User: How does this antibody Fv sit on its target, a helix-turn-helix domain-containing protein from Aliarcobacter?

Target: MQTIKTKSQTEQIKEWLEDGLPLTRIEAYNQGFGLNLPARINELKKQGLKIDWEPVEGSRERRYFLIGKNNNAK

Starting design: VH: QVQLVQSGAEVKKPGSSVKVSCKASGYIFNDHSIHWVRQAPGQGLEWMGIIIIVLNLVYYNQRFKGRVTITADESTSTAYMELSSLRSEDTAVYYCARQDGESQSLDYWGQGTLVTVSS VL: DIVMTQTPLSLSVTPGQPASISCRSSQSLLDSDDENLLHWYLQKPGQSPQLLIYKASNRASGVPDRFSGSGSGTDFTLKISRVEAEDVGVYYCMQTLQYPTTFGQGTKLEIK

Structure prediction before any mutation:
Amino acid sequence: MQTIKTKSQTEQIKEWLEDGLPLTRIEAYNQGFGLNLPARINELKKQGLKIDWEPVEGSRERRYFLIGKNNNAK
Amino acid sequence: QVQLVQSGAEVKKPGSSVKVSCKASGYIFNDHSIHWVRQAPGQGLEWMGIIIIVLNLVYYNQRFKGRVTITADESTSTAYMELSSLRSEDTAVYYCARQDGESQSLDYWGQGTLVTVSS
Amino acid sequence: DIVMTQTPLSLSVTPGQPASISCRSSQSLLDSDDENLLHWYLQKPGQSPQLLIYKASNRASGVPDRFSGSGSGTDFTLKISRVEAEDVGVYYCMQTLQYPTTFGQGTKLEIK
């Protein structure tokens, strides 16, 4: 029987954000990244990713985005 | 130490434009959004807009009806706010402020730039 | 737009006495993560605003523990347990749940 190796929800969300795509809880669910986006975002922050968010018009949702993809200090 | 240093005071005539600069230091410029907030003499704080520098996105307070342009120059770590078609009611101190990503609060503010619009 | 209403608009306090400032929003400031996106600032005379409290109840770095924030949803309170001379200025609440970001009218604190 063949086992298929799949990426974790955290790794999938990391790749999404690293591609420069913003992410809401609803979009994460639709992509199959699971139901608990805030927990995954906290895990990524603990790994050293810098993640911010903005309000979504007409909603109480957060739209998360990755801050920078380089190591430049300014 | 995080600093936001703004350009100096300006005296302008009605109908002209002003461009205020806000030079950031002590942190990675792209890591934080910059807000612009003004305060007319003896009045409260009024939000003008935000630039999300890493996304190159700007949101404006609609009460300014397109008179405000907010930009940033990553190479100089400087944000700008330009207000056009100046009116006497635009006499105010203009602040830039850095957004903290964790809290969404404005954790560091520039010293303010007085813009006086008089005939 | 979310309207932020502060009471009182002005407050005169004897040094060493407590002070309390109320902020009410026209709609709940809880976001989908159950965080209250309400912040408090102090603008001392002749200075820029400075952050005191973020997300309703968290003190900013370097802010004395005599400052505390409480409340949830639409009703928020800033308390100063023992007012000192350096606490004079105008206090503002601010919401970041939606654009445009909006402020309360300010509460002027004076020492008598």
């Amino acid at each position: 029987m063949q086992t298929i190796k799949t990426k974790s929800q955290t790794e999938q969300i990391k790749e999404w954000l690293e591609d420069g795509l913003p992410l809401t809880r609803i979009e994460a669910y639709n992509q199959g990244f699971g139901l608990n986006l805030p927990a995954r975002i906290n895990e990524l922050k603990k790994q050293g990713l810098k993640i911010d968010w903005e309000p979504v018009e007409g909603s109480r949702e957060r739209r998360y985005f990755l801050i920078g993809k380089n190591n430049n200090a300014k | 130490q995080v600093q936001l240093v703004q350009s100096g005071a300006e005296v302008k005539k009605p109908g002209s434009s002003v461009k205020v600069s806000c030079k950031a230091s002590g942190y990675i410029f792209n890591d934080h959004s910059i807000h612009w907030v003004r305060q007319a003499p003896g009045q409260g704080l009024e939000w003008m807009g935000i630039i999300i520098i890493v996304l190159n996105l700007v949101y404006y307070n609609q009460r300014f009806k397109g008179r405000v342009t907010i930009t940033a120059d990553e190479s100089t770590s400087t944000a700008y706010m330009e207000l056009s078609s100046l009116r006497s009611e635009d006499t105010a101190v203009y602040y830039c402020a850095r957004q903290d990503g964790e809290s969404q609060s404005l954790d560091y503010w520039g010293q303010g730039t007085l813009v006086t619009v008089s005939s | 737009d979310i309207v932020m209403t502060q009471t009182p608009l002005s407050l005169s306090v004897t040094p060493g006495q407590p002070a309390s400032i109320s902020c009410r929003s026209s709609q709940s400031l809880l976001d989908s993560d159950d965080e209250n996106l309400l912040h408090w600032y102090l603008q001392k005379p002749g200075q820029s605003p400075q952050l005191l409290i973020y997300k309703a109840s968290n003190r900013a770095s370097g802010v004395p523990d005599r400052f505390s924030g409480s409340g949830s949803g639409t009703d928020f309170t800033l308390k100063i347990s023992r007012v000192e001379a350096e606490d004079v200025g105008v206090y503002y609440c601010m919401q970041t749940l939606q654009y445009p970001t909006t402020f309360g009218q300010g509460t002027k604190l004076e020492i008598k």

Expert: The heavy chain lays I52, V54 and L55 of CDR-H2 against target F65, while heavy D31 and E102 pair with target K50 and K45. The light chain's acidic CDR-L1 meets target R25, R60 and R62, and both chains touch target W53. Numbering is sequential along each chain. All structures here are computed, and every verdict on binding is a prediction drawn from the modeled interface, with nothing measured.

User: What happens in the first trial, light S32N in CDR-L1?

Expert: It is predicted to impair binding severely. Light S32 hydrogen-bonds to target R25 and the backbone of R60, and rests against E61. The asparagine variant cannot be placed reliably, so its contacts are unknown, though a larger side chain may crowd this spot.

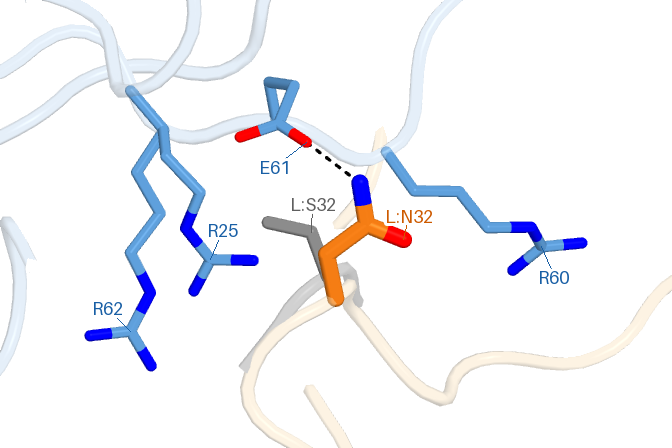
Light S32N near target R25, R60, E61 and R62, with the old side chain gray, the new one orange and target residues blue. Only one of the repeated predictions is pictured each time, with dashes for its possible hydrogen bonds; the text goes by what most predictions agree on, which may be fewer bonds.

User: And heavy Y59H, in CDR-H2?

Expert: Predicted binding is about the same, so the starting design remains the incumbent. Histidine keeps tyrosine's hydrogen bond to target E54 but gives up the packing there. Light Y99 gains a hydrogen bond to E54, which may offset the loss.

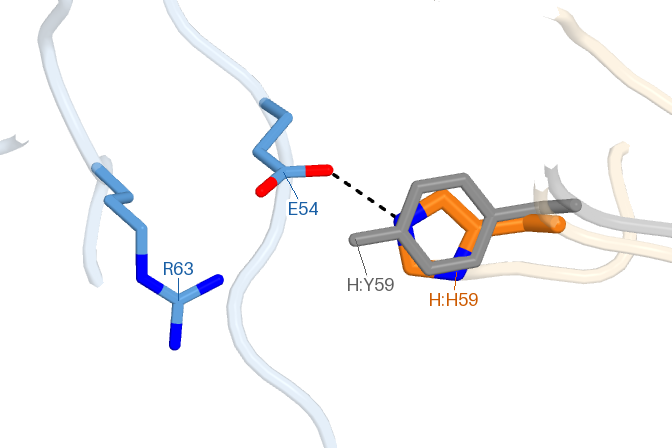
Heavy Y59H beside target E54 and R63.

User: What does heavy G101T do in CDR-H3?

Expert: This substitution is predicted to improve binding and is carried forward. Glycine only grazes target D52 and W53, whereas threonine sits against D52. A short side chain probably fills space beside this strand that glycine leaves empty.

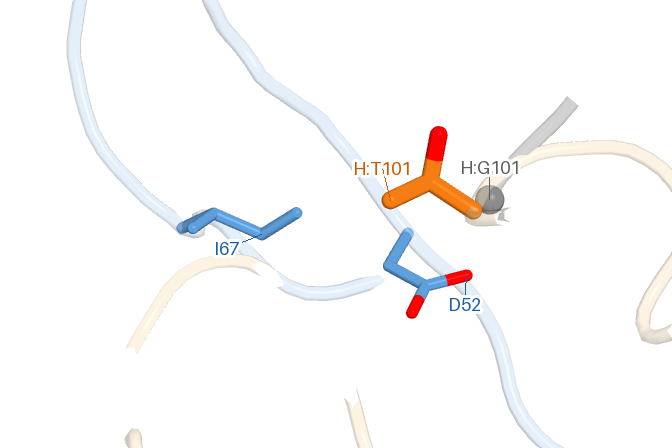
Heavy G101T with target D52 and I67.

User: How about light D33E in CDR-L1?

Expert: It is predicted to improve binding, and joins the incumbent. Like aspartate, glutamate lies against target P38 and R62 and hydrogen-bonds to Y64, but the salt bridges to R25 and R62 disappear. Elsewhere, heavy D31 gains a hydrogen bond to target G68, light S32 trades its bond to R25 for one to E61, and light E35 and Q98 lose links to target R62 and V56. These mixed changes do not clearly explain the gain.

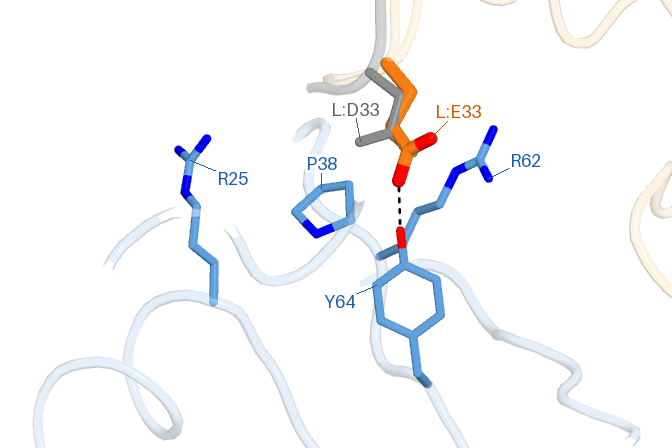
Light D33E among target R25, P38, R62 and Y64.

User: What comes of light S32Y?

Expert: Tyrosine is predicted to impair binding. It keeps the backbone pairing with target R60 and engages R25, but serine's other hydrogen bonds to R60 and E61 go, as does the bridge from heavy E102 to target K45. Together with the asparagine result, this suggests that a small hydroxyl suits the site.

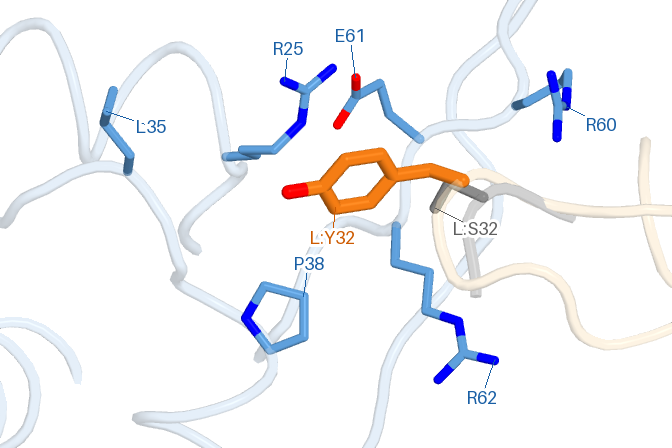
Light S32Y near target R25, R60, E61 and R62.

User: And heavy E102D in CDR-H3?

Expert: It leaves predicted binding essentially unchanged and is not kept. Either acid forms a salt bridge with target K45, and losing the backbone hydrogen bond to target W53 appears to cost little.

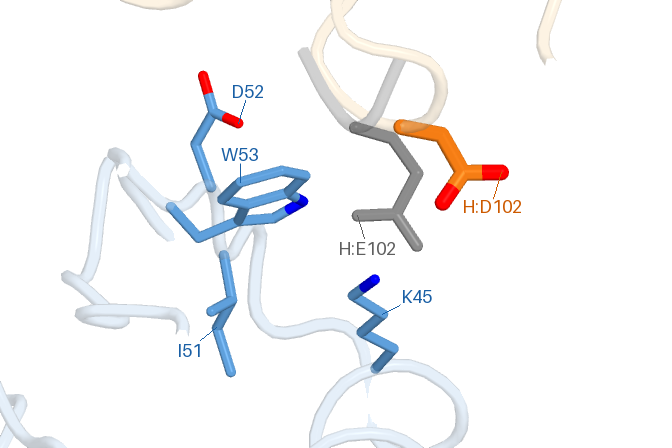
Heavy E102D with target K45, D52 and W53.

User: What about the same exchange in CDR-L1, light E35D?

Expert: Here it is predicted to improve binding, giving a new incumbent. Glutamate hardly reaches target R62, while aspartate forms a salt bridge with it. The shorter side chain probably holds its charge in a better position.

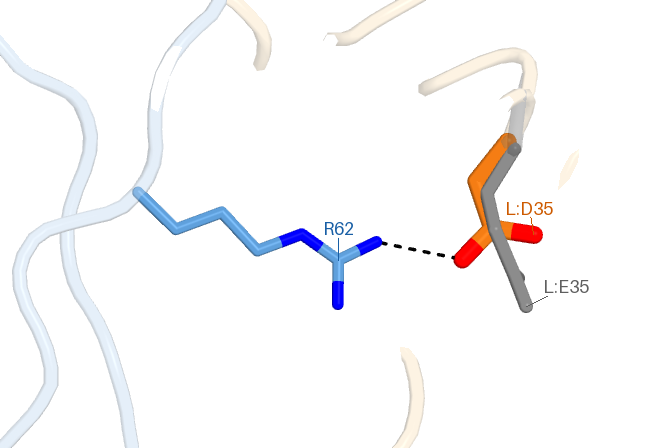
Light E35D beside target R62.

User: How does light D35Y compare with that?

Expert: It is predicted to impair binding greatly. Neutral tyrosine only brushes target R62, and the salt bridge is gone. Light S28, S32 and E33 also lose polar links to target R60, E61 and R25, respectively, suggesting that the disturbance spreads along the loop.

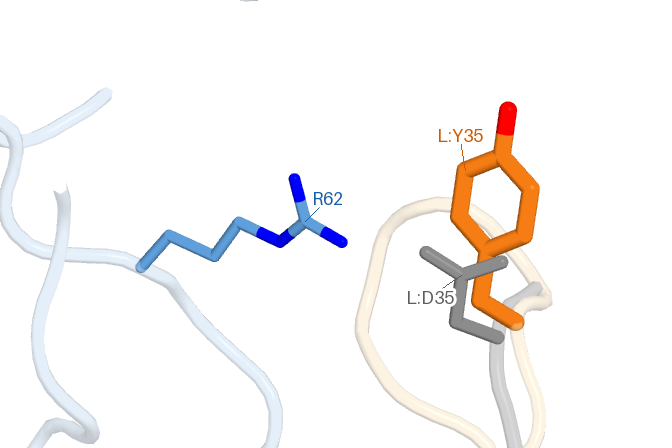
Light D35Y beside target R62.

User: What does the trial of heavy L55V in CDR-H2 show?

Expert: Valine is predicted to impair binding. It touches target F65 as leucine does, while contact with target I67 passes from heavy D31 to heavy V54. The shorter, branched side chain may cover F65 less well, though the contacts do not establish that.

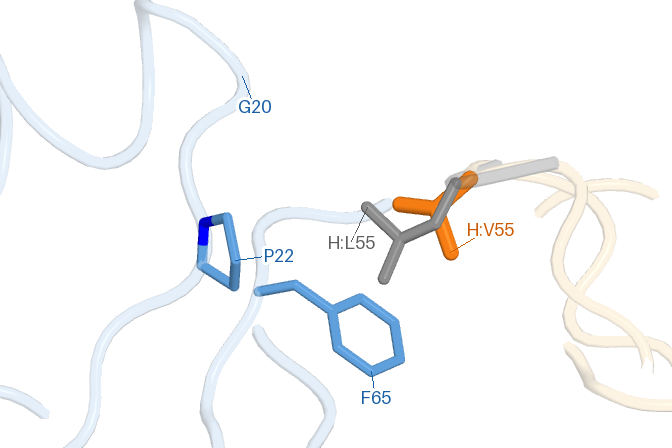
Heavy L55V with target G20, P22 and F65.

User: And heavy I52H, in the same loop?

Expert: No real change in binding is predicted, so isoleucine stays. Histidine preserves the packing against target E54 and F65 and adds a hydrogen bond to E54. Heavy D31 meanwhile loses its hold on target I67 and G68, perhaps cancelling the benefit.

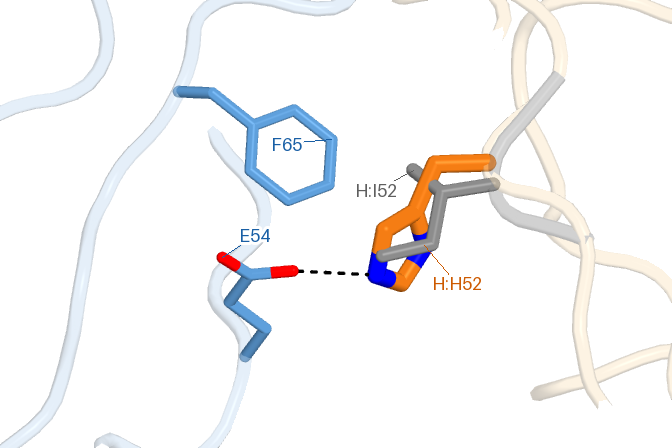
Heavy I52H near target E54 and F65.

User: What happens with light Y99L in CDR-L3?

Expert: The substitution is predicted to impair binding. Tyrosine rests on target P55, which leucine scarcely contacts. Aromatic rings stack well against proline, so losing that flat surface is the likely cost.

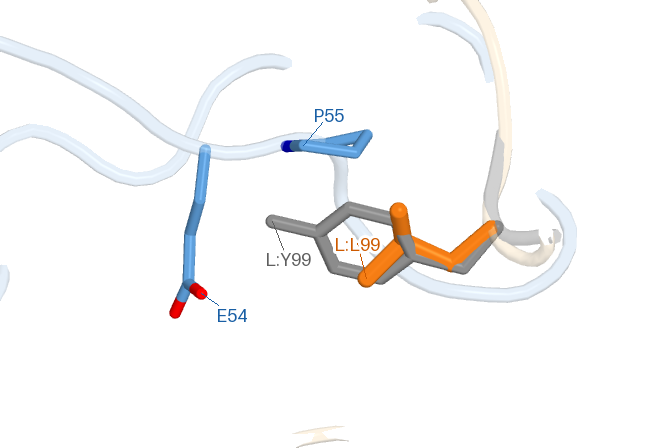
Light Y99L with target E54 and P55.

User: How does heavy L55F fare?

Expert: It is predicted to impair binding. Phenylalanine still meets target F65, but heavy V54 shifts from F65 to I67, and heavy D31 loses target I67 and G68. New hydrogen bonds elsewhere apparently fail to compensate. With valine also worse, leucine's size and shape seem to fit best.

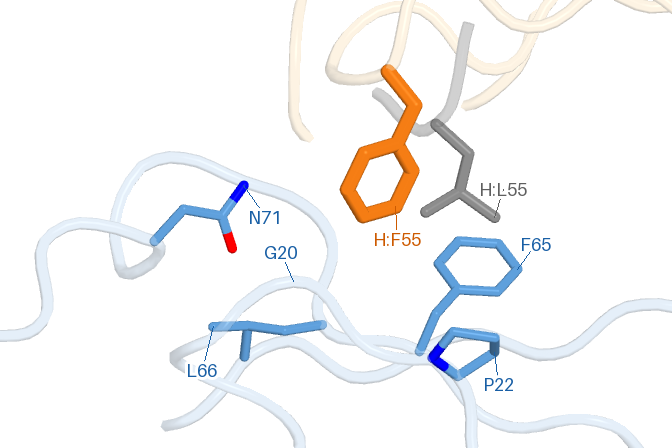
Heavy L55F among target G20, P22, F65, L66 and N71.

User: What about light L37R in CDR-L1?

Expert: Arginine is predicted to impair binding sharply. It lies against target W53 as leucine does, but brings a positive charge close to target R62, where repulsion is likely. Light E33 also switches its salt bridge from target R25 to R62, and light S28 loses its backbone bond to target R60.

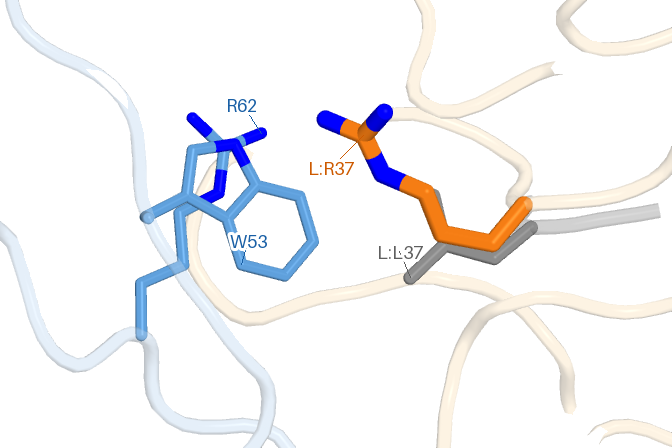
Light L37R near target W53 and R62.

User: And the opposite charge, light L37D?

Expert: That is also predicted to impair binding severely. Contact with target W53 persists, but other links rearrange, with light S28 losing target R60 and heavy D31 losing I67 and G68. Since either charge does badly, the tryptophan probably needs a nonpolar neighbor here, and repulsion alone cannot explain this position.

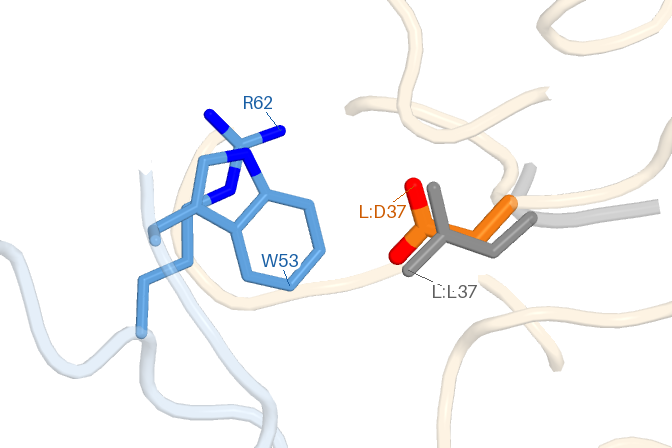
Light L37D near target W53 and R62.

User: What does light D31E do in that loop?

Expert: It is predicted to impair binding by a wide margin. Aspartate forms a salt bridge with target R62, while the glutamate variant yields no dependable bound arrangement to inspect. The charge is unchanged, so side-chain length may be critical.

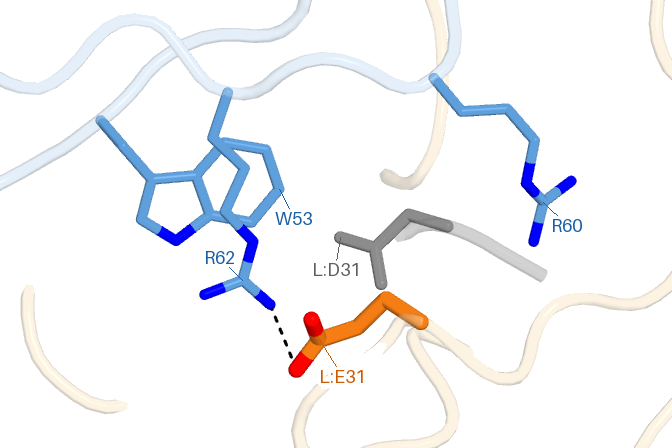
Light D31E with target W53, R60 and R62.

User: How about light E33Y?

Expert: Tyrosine here is predicted to impair binding. In the current incumbent, glutamate has a salt bridge to target R25 and touches P38 and R62. The ring spreads across those residues plus E61 and Y64, and hydrogen-bonds to E61. Broader contact apparently cannot replace a negative charge among these arginines.

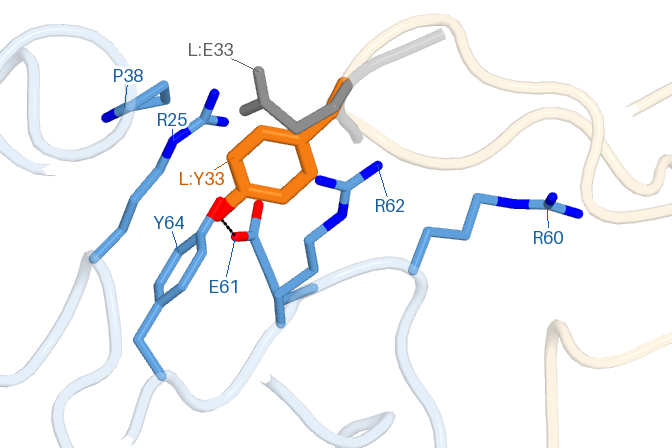
Light E33Y among target R25, P38, E61, R62 and Y64.

User: And light L30Q, also in CDR-L1?

Expert: Predicted binding holds about level, and the incumbent stands. Either residue bonds to target R60 through its own backbone, which may explain the tolerance. Heavy D31 loses its salt bridge with target K50 without an evident penalty.

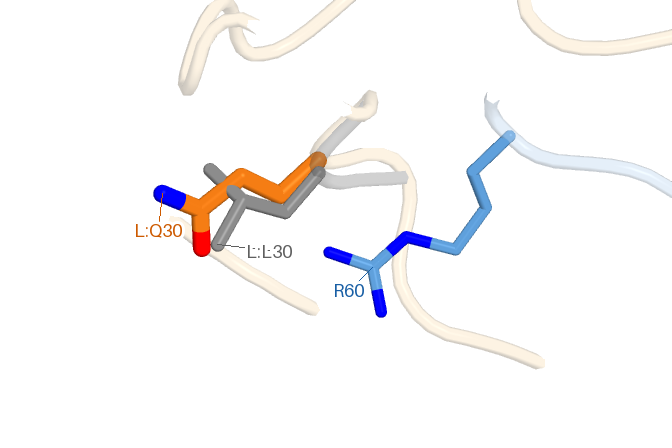
Light L30Q beside target R60.

User: What comes of heavy D31I in CDR-H1?

Expert: It is predicted to impair binding. Isoleucine keeps the contact with target I67 but loses the salt bridge to K50 and the hydrogen bond to the G68 backbone. Other variants lose one or the other at little cost, so the combined loss may be what matters.

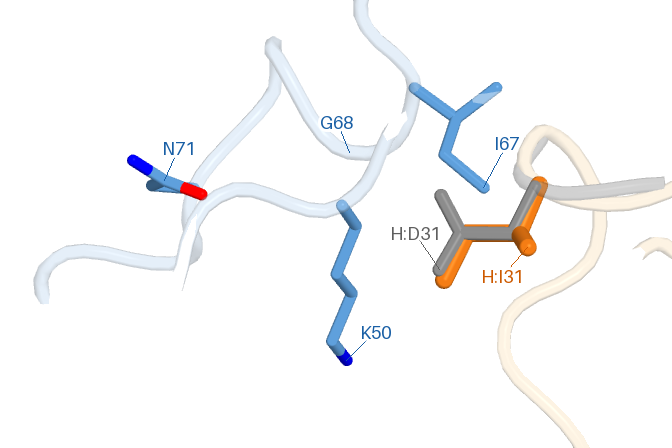
Heavy D31I with target K50, I67, G68 and N71.

User: Which design leads overall?

Expert: The one carrying heavy G101T, light D33E and light E35D. Together they are predicted to improve binding greatly over the start, though the modeled interface is only moderately confident.

Best design: VH: QVQLVQSGAEVKKPGSSVKVSCKASGYIFNDHSIHWVRQAPGQGLEWMGIIIIVLNLVYYNQRFKGRVTITADESTSTAYMELSSLRSEDTAVYYCARQDTESQSLDYWGQGTLVTVSS VL: DIVMTQTPLSLSVTPGQPASISCRSSQSLLDSEDDNLLHWYLQKPGQSPQLLIYKASNRASGVPDRFSGSGSGTDFTLKISRVEAEDVGVYYCMQTLQYPTTFGQGTKLEIK

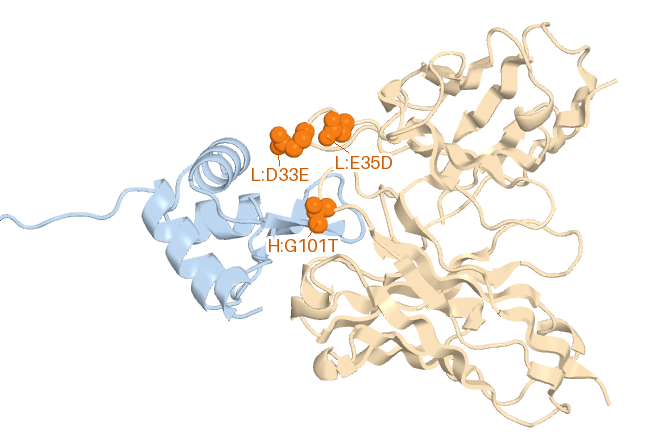
The whole complex, with the target pale blue, the binder pale orange and side chains that differ from the start as orange spheres.

User: So what does this target want from a binder?

Expert: The predictions favor an acidic CDR-L1 facing target R25 and R62, with length suited to each position: aspartate at light 31 and 35, and glutamate at light 33. Between them, small light S32 hydrogen-bonds to the target's R60 and E61 loop.

They also favor well-fitted packing along the strands: light L37 on target W53, aromatic light Y99 on P55, heavy T101 on D52 and heavy L55 on F65. Heavy D31 adds polar links to target K50 and G68.

Heavy 52, 59 and 102 and light 30 tolerate the substitutions tried. The changes to avoid, by these predictions, are extra bulk at light 32, charge at light 37, resizing heavy L55, removing the ring at light 99, and trading the favored acids for aromatic or nonpolar side chains.